The starting design was a minibinder of 69 residues, modelled against the S subunit of a type I restriction enzyme from Bacillota.

Target sequence: MAKIAFLEDVCDILDSQRVPVTAKDRTKGIYPYYGANGIQDYVDDYIFDDELVLLAEDGGNFGSKDRPIAYRVSGKCWVNNHAHVLKAKDCIDVDYLCYSIMFYDVSSMVNGATRQKLNQATMRKMLIPLPSIERQLEIVANLDKATHTIDLCNAILEKLDLLVKSRFVEMFGEPSANPNKFAIVPFENVVQYMGDIGSNGANKVVVEHLNMKDEEDYALMVRFLNFTKNDFSQDVKYISKESYDFFKKSQIFGGELVFCKIGSAGLNYVMPYLNRPVSLGLNQIMVRINDKILMPYLYQYLHTEYGELLISGCINGAVTKSITKTELKKIPLMLPPINLQQQFAAFVEQTDKSKLAVKQVLEKAETLKKALMQEYFG

Starting binder sequence: MYEFVEDDDARHYRSDDGIFIFIEPDEEQDGLYEATVYRLDEETGDMEIIRFKFVTEDEIEEFVEEVLR

Co-folded model of the target and the binder:
């Protein structure tokens, strides 16, 4: 039995008080300077000192199901002309207002082919469910609980990553200094096989056999997108057995280190074990290691500041960044005795179990929050 | 708009919208080049081949301008 209200009836729109200032005209300070999608800078003065909701006017995350178009601000701040400034009236809680509009479907309300804009006249007519204040605060409390759980899970995941990095330095020392004087060997000395889809033949032959499809088939053809999203089940591509057999030199069995070749050159991930045929797609170099090194050690070494510096030194090209197998093979590796690597790998395994448990809680909290948002705001 | 880079036997052309062209001599056909056109999603690293053609040296510039227009 909640009534519906127009946005203009539940808040004051303070857009007339906004002042855009170009970056070179801003004086650095402590007060946040907001735009469509959050803080753009910090300045030495403010125009608002209040509890507000900012709603993107242009350049926002319009159409996104994962990124909100509105956010809360508190205290002294400055706002440019790319965000609408909303002050909740007495009939609506400011946090409730923010939740009610942050994922509002504005697809029919925005203008422009290349730069979408939600103008003030259209925004004023957004429909907001407006229950009693008591019900609003109850809704906020439930959504805040889910939001807090999500934030806590993400913070724990970050700390677990830092713990692994700290343990690495504790056991092996900083790689740049090599204080324990471990052997330094080129990366190729620990490589069993390094290849890419081009290892199967010239581009003309690859083009003839590369027939990725959305429909399930014999083999999954892994793309770098699958690693960056950690998604090997939903947004995936498949190839036939004939193509899989043709791309014999780039078949993936699990546990390989995979690098991006072009664009995000040098980013890398370890291939999970999927227990099915897998083939390496375009724009990737795969590395299968030999018995001189363990992947948990190698991966963490490459992700130290020094390791990242070494990888960045392999990157070529002014316009399009790229990395080659030849450059990767030359990376110097600090190579401790295998027994120390085994101790580190055991530590990483325990940390990964903890991360898995936290990710499961995170997924449930995200699902709950989405379900509550759907229930409360439609 | 595009940039040209020549590196050994290869030529690379890239637009600001994520299209790039890789031109390499064909190993089997003297005087011909393999022109492979890629679309790169720079945020994800996802890449696809959107066009392939054999071109002569004289045809390279025309092909590049046709693709990048």
């Amino acid at each position: 039995m909640a009534k519906i209200a127009f946005l203009e009836d539940v808040c004051d729109i303070l857009d007339s008080q906004r002042v855009p200032v170009t970056a070179k005209d801003r004086t650095k300070g402590i007060y946040p300077y907001y735009g469509a999608n959050g803080i753009q800078d910090y300045v030495d003065d403010y125009i608002f000192d209040d509890e507000l909701v900012l709603l993107a006017e242009d350049g926002g995350n319009f159409g996104s199901k994962d990124r909100p178009i509105a956010y809360r601000v508190s205290g002294k701040c400055w706002v440019n002309n790319h965000a609408h400034v909303l002050k909740a009236k007495d009939c609506i809680d400011v946090d409730y207002l923010c939740y009610s509009i942050m994922f509002y479907d504005v697809s029919s309300m925005v203008n422009g082919a290349t730069r979408q804009k939600l103008n003030q006249a259209t925004m004023r007519k957004m429909l907001i469910p407006l229950p009693s204040i008591e019900r609003q605060l109850e809704i906020v409390a439930n959504l805040d609980k889910a939001t807090h759980t999500i934030d806590l899970c993400n913070a724990i995941l970050e700390k677990l990553d830092l713990l692994v990095k700290s343990r690495f330095v504790e056991m092996f020392g900083e790689p740049s200094a090599n204080p324990n004087k471990f052997a330094i060997v080129p990366f190729e000395n620990v490589v069993q096989y390094m290849g890419d889809i081009g290892s199967n033949g010239a581009n003309k032959v690859v083009v003839e056999h590369l027939n990725m499809k959305d429909e399930e088939d014999y083999a999954l053809m892994v793309r770098f997108l699958n690693f960056t999203k950690n998604d090997f089940s939903q947004d995936v591509k498949y190839i036939s057995k004939e193509s899989y057999d043709f791309f014999k030199k780039s078949q993936i069995f699990g546990g390989e280190l995979v690098f991006c070749k072009i664009g995000s050159a040098g980013l890398n991930y370890v291939m999970p074990y999927l227990n099915r045929p897998v083939s390496l797609g375009l724009n990737q170099i795969m590395v299968r290691i030999n018995d001189k090194i363990l992947m948990p050690y190698l991966y963490q070494y490459l992700h130290t500041e020094y390791g990242e510096l070494l990888i960045s030194g392999c990157i070529n090209g002014a316009v399009t960044k790229s990395i080659t197998k030849t450059e990767l093979k030359k990376i110097p590796l600090m190579l401790p005795p295998i027994n120390l690597q085994q101790q580190f790998a055991a530590f990483v395994e325990q940390t990964d179990k903890s991360k898995l448990a936290v990710k499961q809680v995170l997924e449930k909290a995200e699902t709950l929050k989405k379900a509550l948002m759907q229930e409360y705001f439609g | 708009m595009y940039e040209f880079v020549e590196d050994d036997d290869a030529r690379h052309y890239r637009s600001d919208d994520g299209i790039f062209i890789f031109i390499e001599p064909d190993e089997e056909q003297d005087g011909l080049y393999e022109a492979t056109v890629y679309r790169l999603d720079e945020e994800t690293g996802d890449m696809e081949i959107i066009r392939f053609k054999f071109v002569t040296e004289d045809e390279i510039e025309e092909f590049v301008e046709e693709v990048l227009r």

All structures and outcomes described here were computed rather than measured in an assay. Residues numbered up to 69 belong to the binder, and those with higher numbers belong to the target.

The binder lay with its fifth strand along the target. There, the backbone of G45 hydrogen-bonded to N283, D46 formed a salt bridge with R223, M47 rested against I262 and N283, I49 met V207, and F52 and F54 flanked K204. From other strands, F20 and L40 converged on target I262, T36 hydrogen-bonded to N203, and E3 and R14 reached the target loop containing V319. Each round altered the best design so far, called the template.

## Round 1: G45D

Scoring of G45D against the target placed it above the starting design in predicted affinity. Glycine had offered only its backbone hydrogen bond to target N283. Aspartate kept that bond, fitted against F224, C260 and S264, and hydrogen-bonded to both the backbone and side chain of S264. A short hydrogen-bond acceptor probably suited these available donors, although binder R14 lost contact with T320. G45D was carried forward.

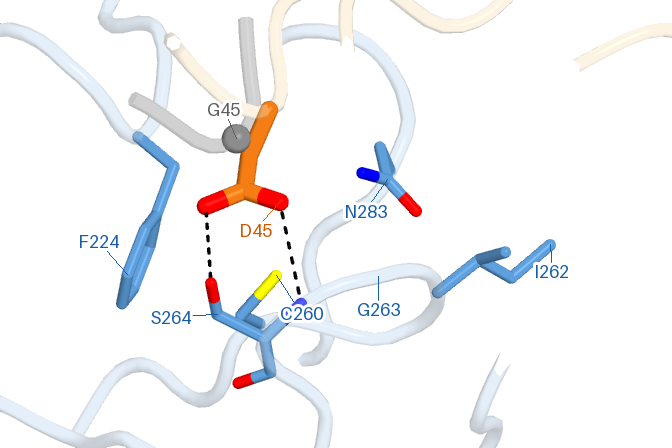
G45D beside target F224, C260, S264 and N283, with the old side chain in gray, the new one in orange and target residues in blue. In every panel, a dashed line is a polar contact in that particular model; only those that persist from model to model count as bonds in the text.

## Round 2: F20L

With F20L, the binder was predicted to bind more tightly. In the template, this third-strand phenylalanine touched target I262 and T320. Leucine touched only I262, while binder F52 gained a contact with V207. The smaller aliphatic side chain may have fitted the branched isoleucine better than a rigid ring did. F20L joined the template.

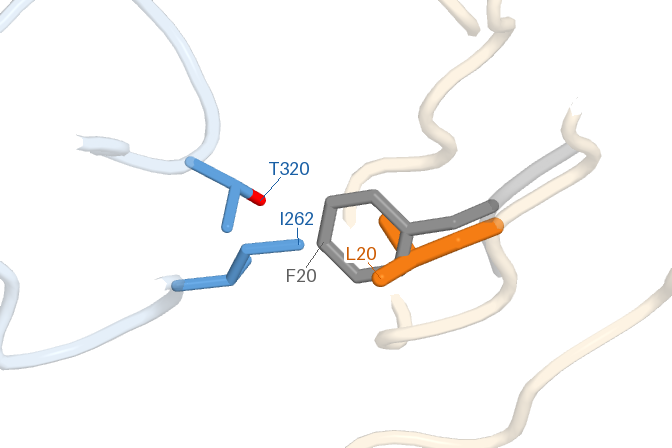
F20L with target I262 and T320.

## Round 3: L40W+F52H+F54L

The L40W+F52H+F54L substitutions greatly reduced predicted affinity. Tryptophan exchanged leucine's packing against target I262 for a hydrogen bond to its backbone and contacts with G263 and T320. H52 retained K204 and V207 but lost N203, and L54 no longer reached K204. Binder E34 and T36 also lost hydrogen bonds to N203. The disturbance was widespread and could not be assigned to one substitution. The template was kept.

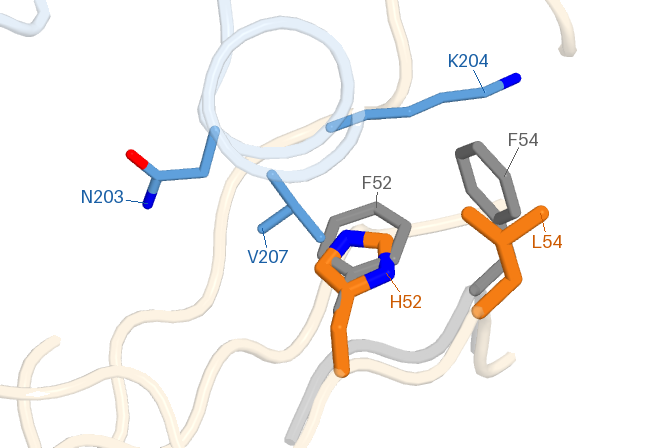
F52H and F54L with target N203, K204 and V207.

## Round 4: F54E

F54E probably made no real difference to modelled affinity. The ring lying against target K204 gave way to a salt bridge with the same residue, and binder F52 lost its contact with V207. Lysine offers both a hydrocarbon stem and a charged tip, so the two interactions may have been of similar value. F54 was retained.

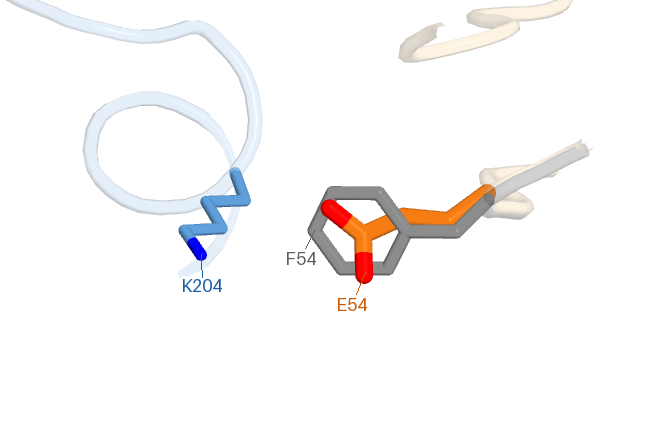
F54E with target K204.

## Round 5: E34Q+D45Q+E48V

Scoring placed E34Q+D45Q+E48V below the template in predicted affinity. E34 had hydrogen-bonded to the target backbone at N203 and K204, whereas Q34 held only N203. Q45 preserved the aspartate's contacts and added G263, and V48 gave up a marginal contact with L282. Nearby, binder D46 lost L225 and M47 lost I262. Weaker backbone recognition or crowding by the longer Q45 could have contributed, but neither was tested alone. The set was discarded.

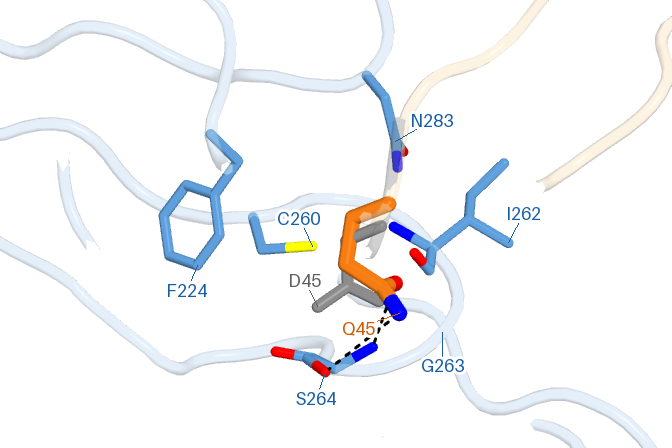
D45Q with target F224, C260, G263, S264 and N283.

## Round 6: D16A

With D16A, the binder was expected to bind just as tightly. This loop position only grazed target V319, whether as aspartate or alanine, which suggested that the carboxylate contributed little to the interface. The template was unchanged.

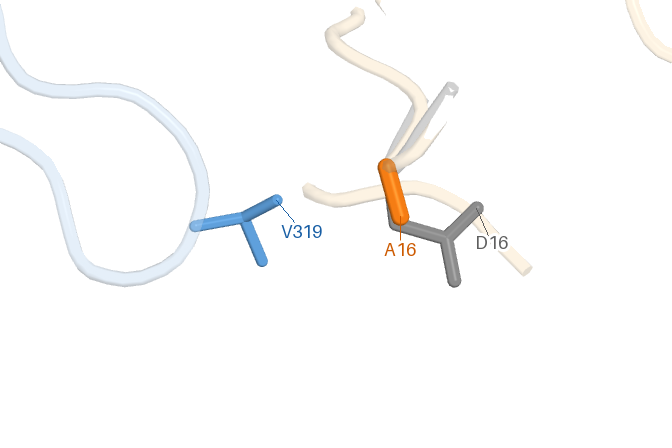
D16A with target V319.

## Round 7: D9E+F22E+F52V

The D9E+F22E+F52V substitutions greatly enhanced predicted affinity. D9 had lacked a steady partner, and E9 only brushed target K325. Position 22, in the third strand, switched from packing against I262 to hydrogen bonding with N203. V52 kept the contacts with N203 and K204 but released V207.

Elsewhere, binder E3 gained packing with G317, E34 with A202 and T36 with N203, while E24 lost a hydrogen bond to N203. Removing two bulky rings may have let the sheet settle more closely, although no single substitution could be credited. All three entered the template.

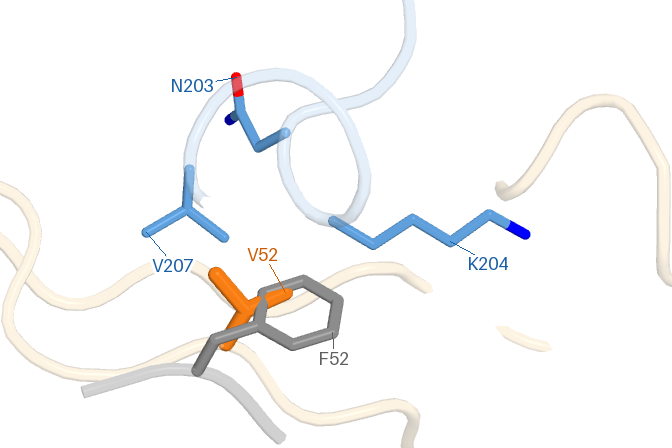
F52V with target N203, K204 and V207.

## Round 8: E22G

The prediction for E22G was probably no real change in affinity. Glycine lost the hydrogen bond to target N203 and made no lasting contact in its place. That bond therefore seemed dispensable, and the preceding gain more likely came from removing F22, from the other substitutions, or from their combination. E22 stayed in the template.

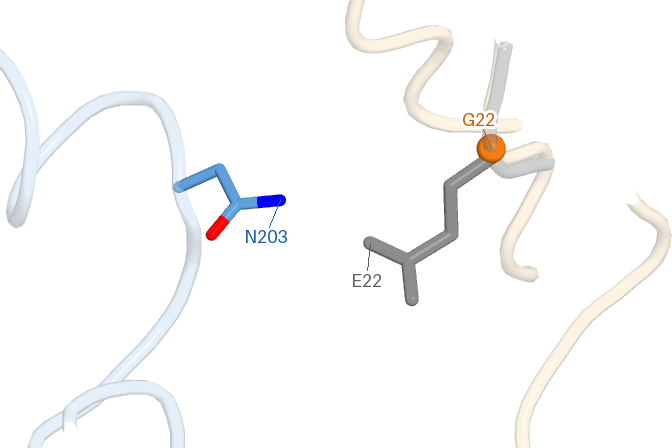
E22G with target N203.

## Round 9: E48D

Scoring put E48D level with the template in predicted affinity. Although it lay in the fifth strand, this residue only skimmed target L282 before and after shortening, so there was apparently little to gain or lose. The substitution was not adopted.

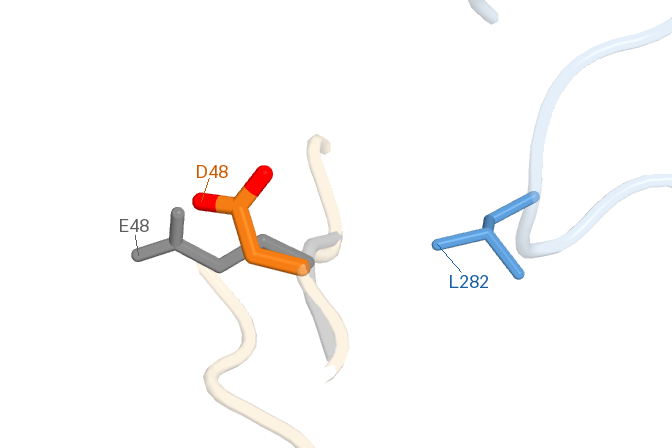
E48D with target L282.

## Round 10: L40Q

With L40Q, the binder was predicted to bind less tightly. Leucine in the fourth strand had rested against target I262. Glutamine still did so and added a hydrogen bond to its backbone, but that bond probably failed to repay the cost of placing a polar amide against a hydrophobic side chain. Tryptophan had also bonded to this backbone in the unfavorable set of round 3. L40 was retained.

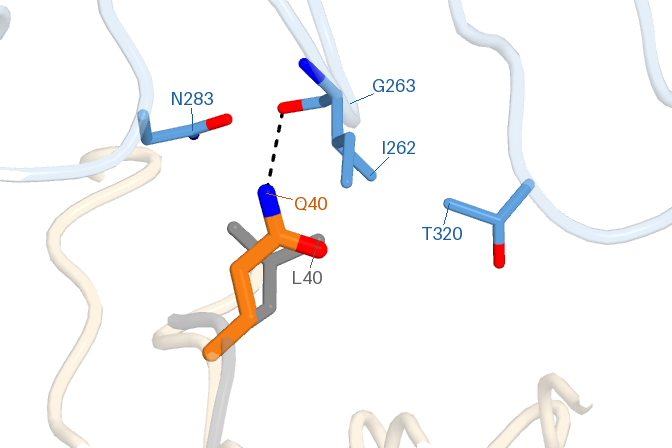
L40Q with target I262, G263, N283 and T320.

## Round 11: E28D

The E28D substitution was neutral with respect to computed affinity. E28 had formed a salt bridge with target K204 in the starting design, but it had no persistent partner in this template, and neither did aspartate. The template remained as it was.

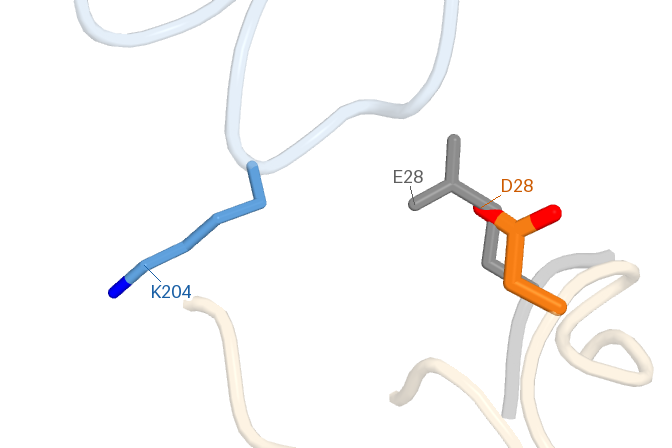
E28D with target K204.

## Round 12: D45N+D46N+F54W

D45N+D46N+F54W probably left predicted affinity about where it was. N45 reproduced the aspartate's hydrogen bonds to target S264 and N283, suggesting that geometry mattered more there than charge. N46 lost the salt bridge to R223 and only brushed R223 and L225. W54 lay against K204 as phenylalanine had, and binder E24 regained its bond to N203. Either the salt bridge mattered little or other changes offset its loss. None of the three was kept.

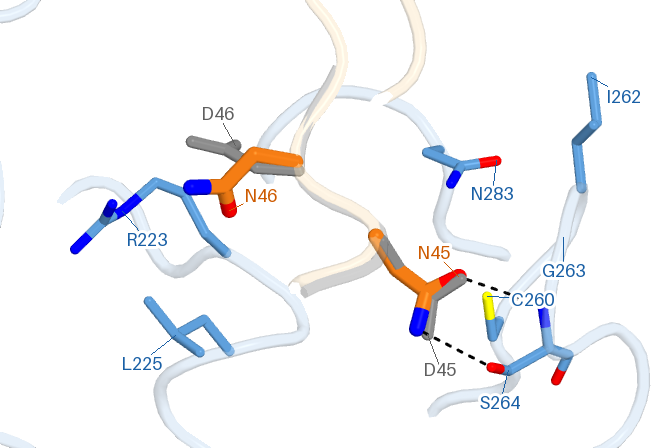
D45N and D46N with target R223, L225, C260, S264 and N283.

## Round 13: E3S

Scoring placed E3S far below the template in predicted affinity. From the first strand, glutamate had stretched along target G317, A318 and V319 and hydrogen-bonded to the backbone of the latter two. Serine made no stable contact. It was presumably too short to reach a loop whose backbone amides suited a carboxylate. E3 was retained.

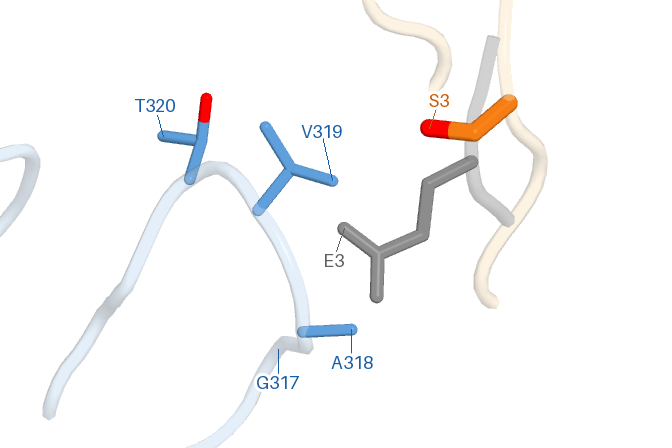
E3S with target G317, A318, V319 and T320.

## Round 14: E3Y+D8L+E48W

With E3Y+D8L+E48W, the binder was expected to bind far less tightly. Tyrosine lost the glutamate's hold on target G317, A318 and V319, and L8 lost the aspartate's hydrogen bond and packing with T326. Binder D7 also parted from T324, while position 48 remained at the fringe of L282. Given round 13, losing E3 may have been enough to explain the result, so the cost of the other substitutions was uncertain. The set was rejected.

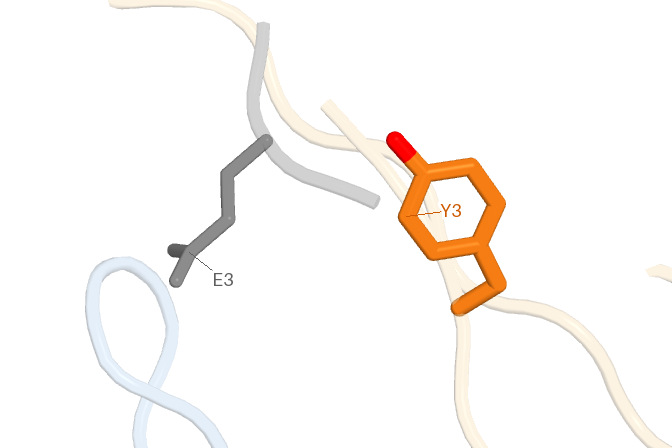
E3Y, with the old binder superimposed on the new pose and no target residue near enough to be drawn.

## Round 15: E24I

The E24I substitution had no appreciable effect on predicted affinity. This third-strand glutamate made only a glancing contact with target N203, and isoleucine made no steady one, so little appeared to be lost. The template was unchanged.

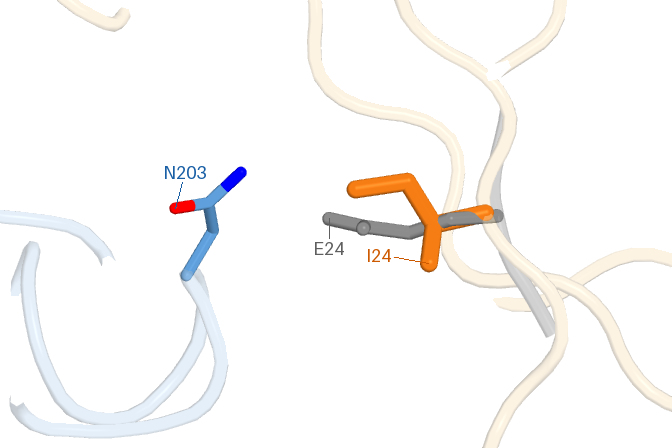
E24I with target N203.

## The final design and the target's preferences

The best design was the template established in round 7, carrying D9E+F20L+F22E+G45D+F52V. Its predicted binding was far better than that of the starting design, and its interface was modelled with confidence.

Final binder sequence: MYEFVEDDEARHYRSDDGILIEIEPDEEQDGLYEATVYRLDEETDDMEIIRVKFVTEDEIEEFVEEVLR

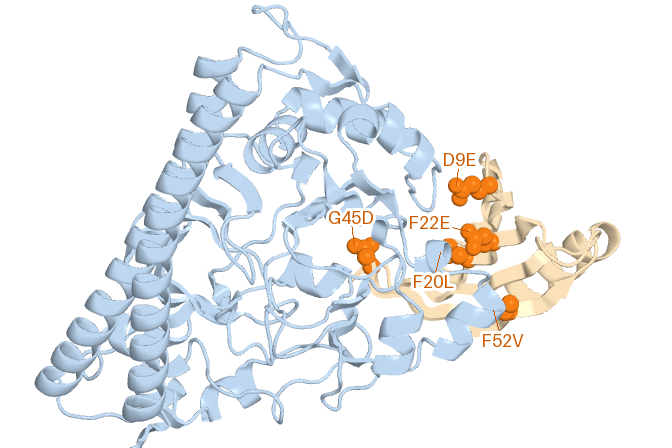
The whole final complex, with the target in pale blue, the binder in pale orange and the side chains that differ from the start as orange spheres.

The predictions favored polar side chains of suitable length facing the target's exposed backbone. The clearest case was glutamate at binder position 3, reaching A318 and V319. Position 45 favored a short acceptor for S264, with aspartate improving on glycine and asparagine tolerated in combination. Binder E34, against N203 and K204, and D8, against T326, also seemed worth preserving, although neither was changed alone.

Around target I262, the predictions favored moderately sized hydrophobic residues, namely leucine at binder positions 20 and 40, alongside the unvaried M47. The best design lacked aromatic rings at 22 and 52, a benefit seen only jointly with D9E. Position 54 accepted either a ring or a carboxylate beside K204, and single substitutions at the peripheral positions 16, 24, 28 and 48 changed little. The changes to avoid, according to the predictions, were those that removed the reach of E3 or made position 40 polar, even in exchange for a new hydrogen bond.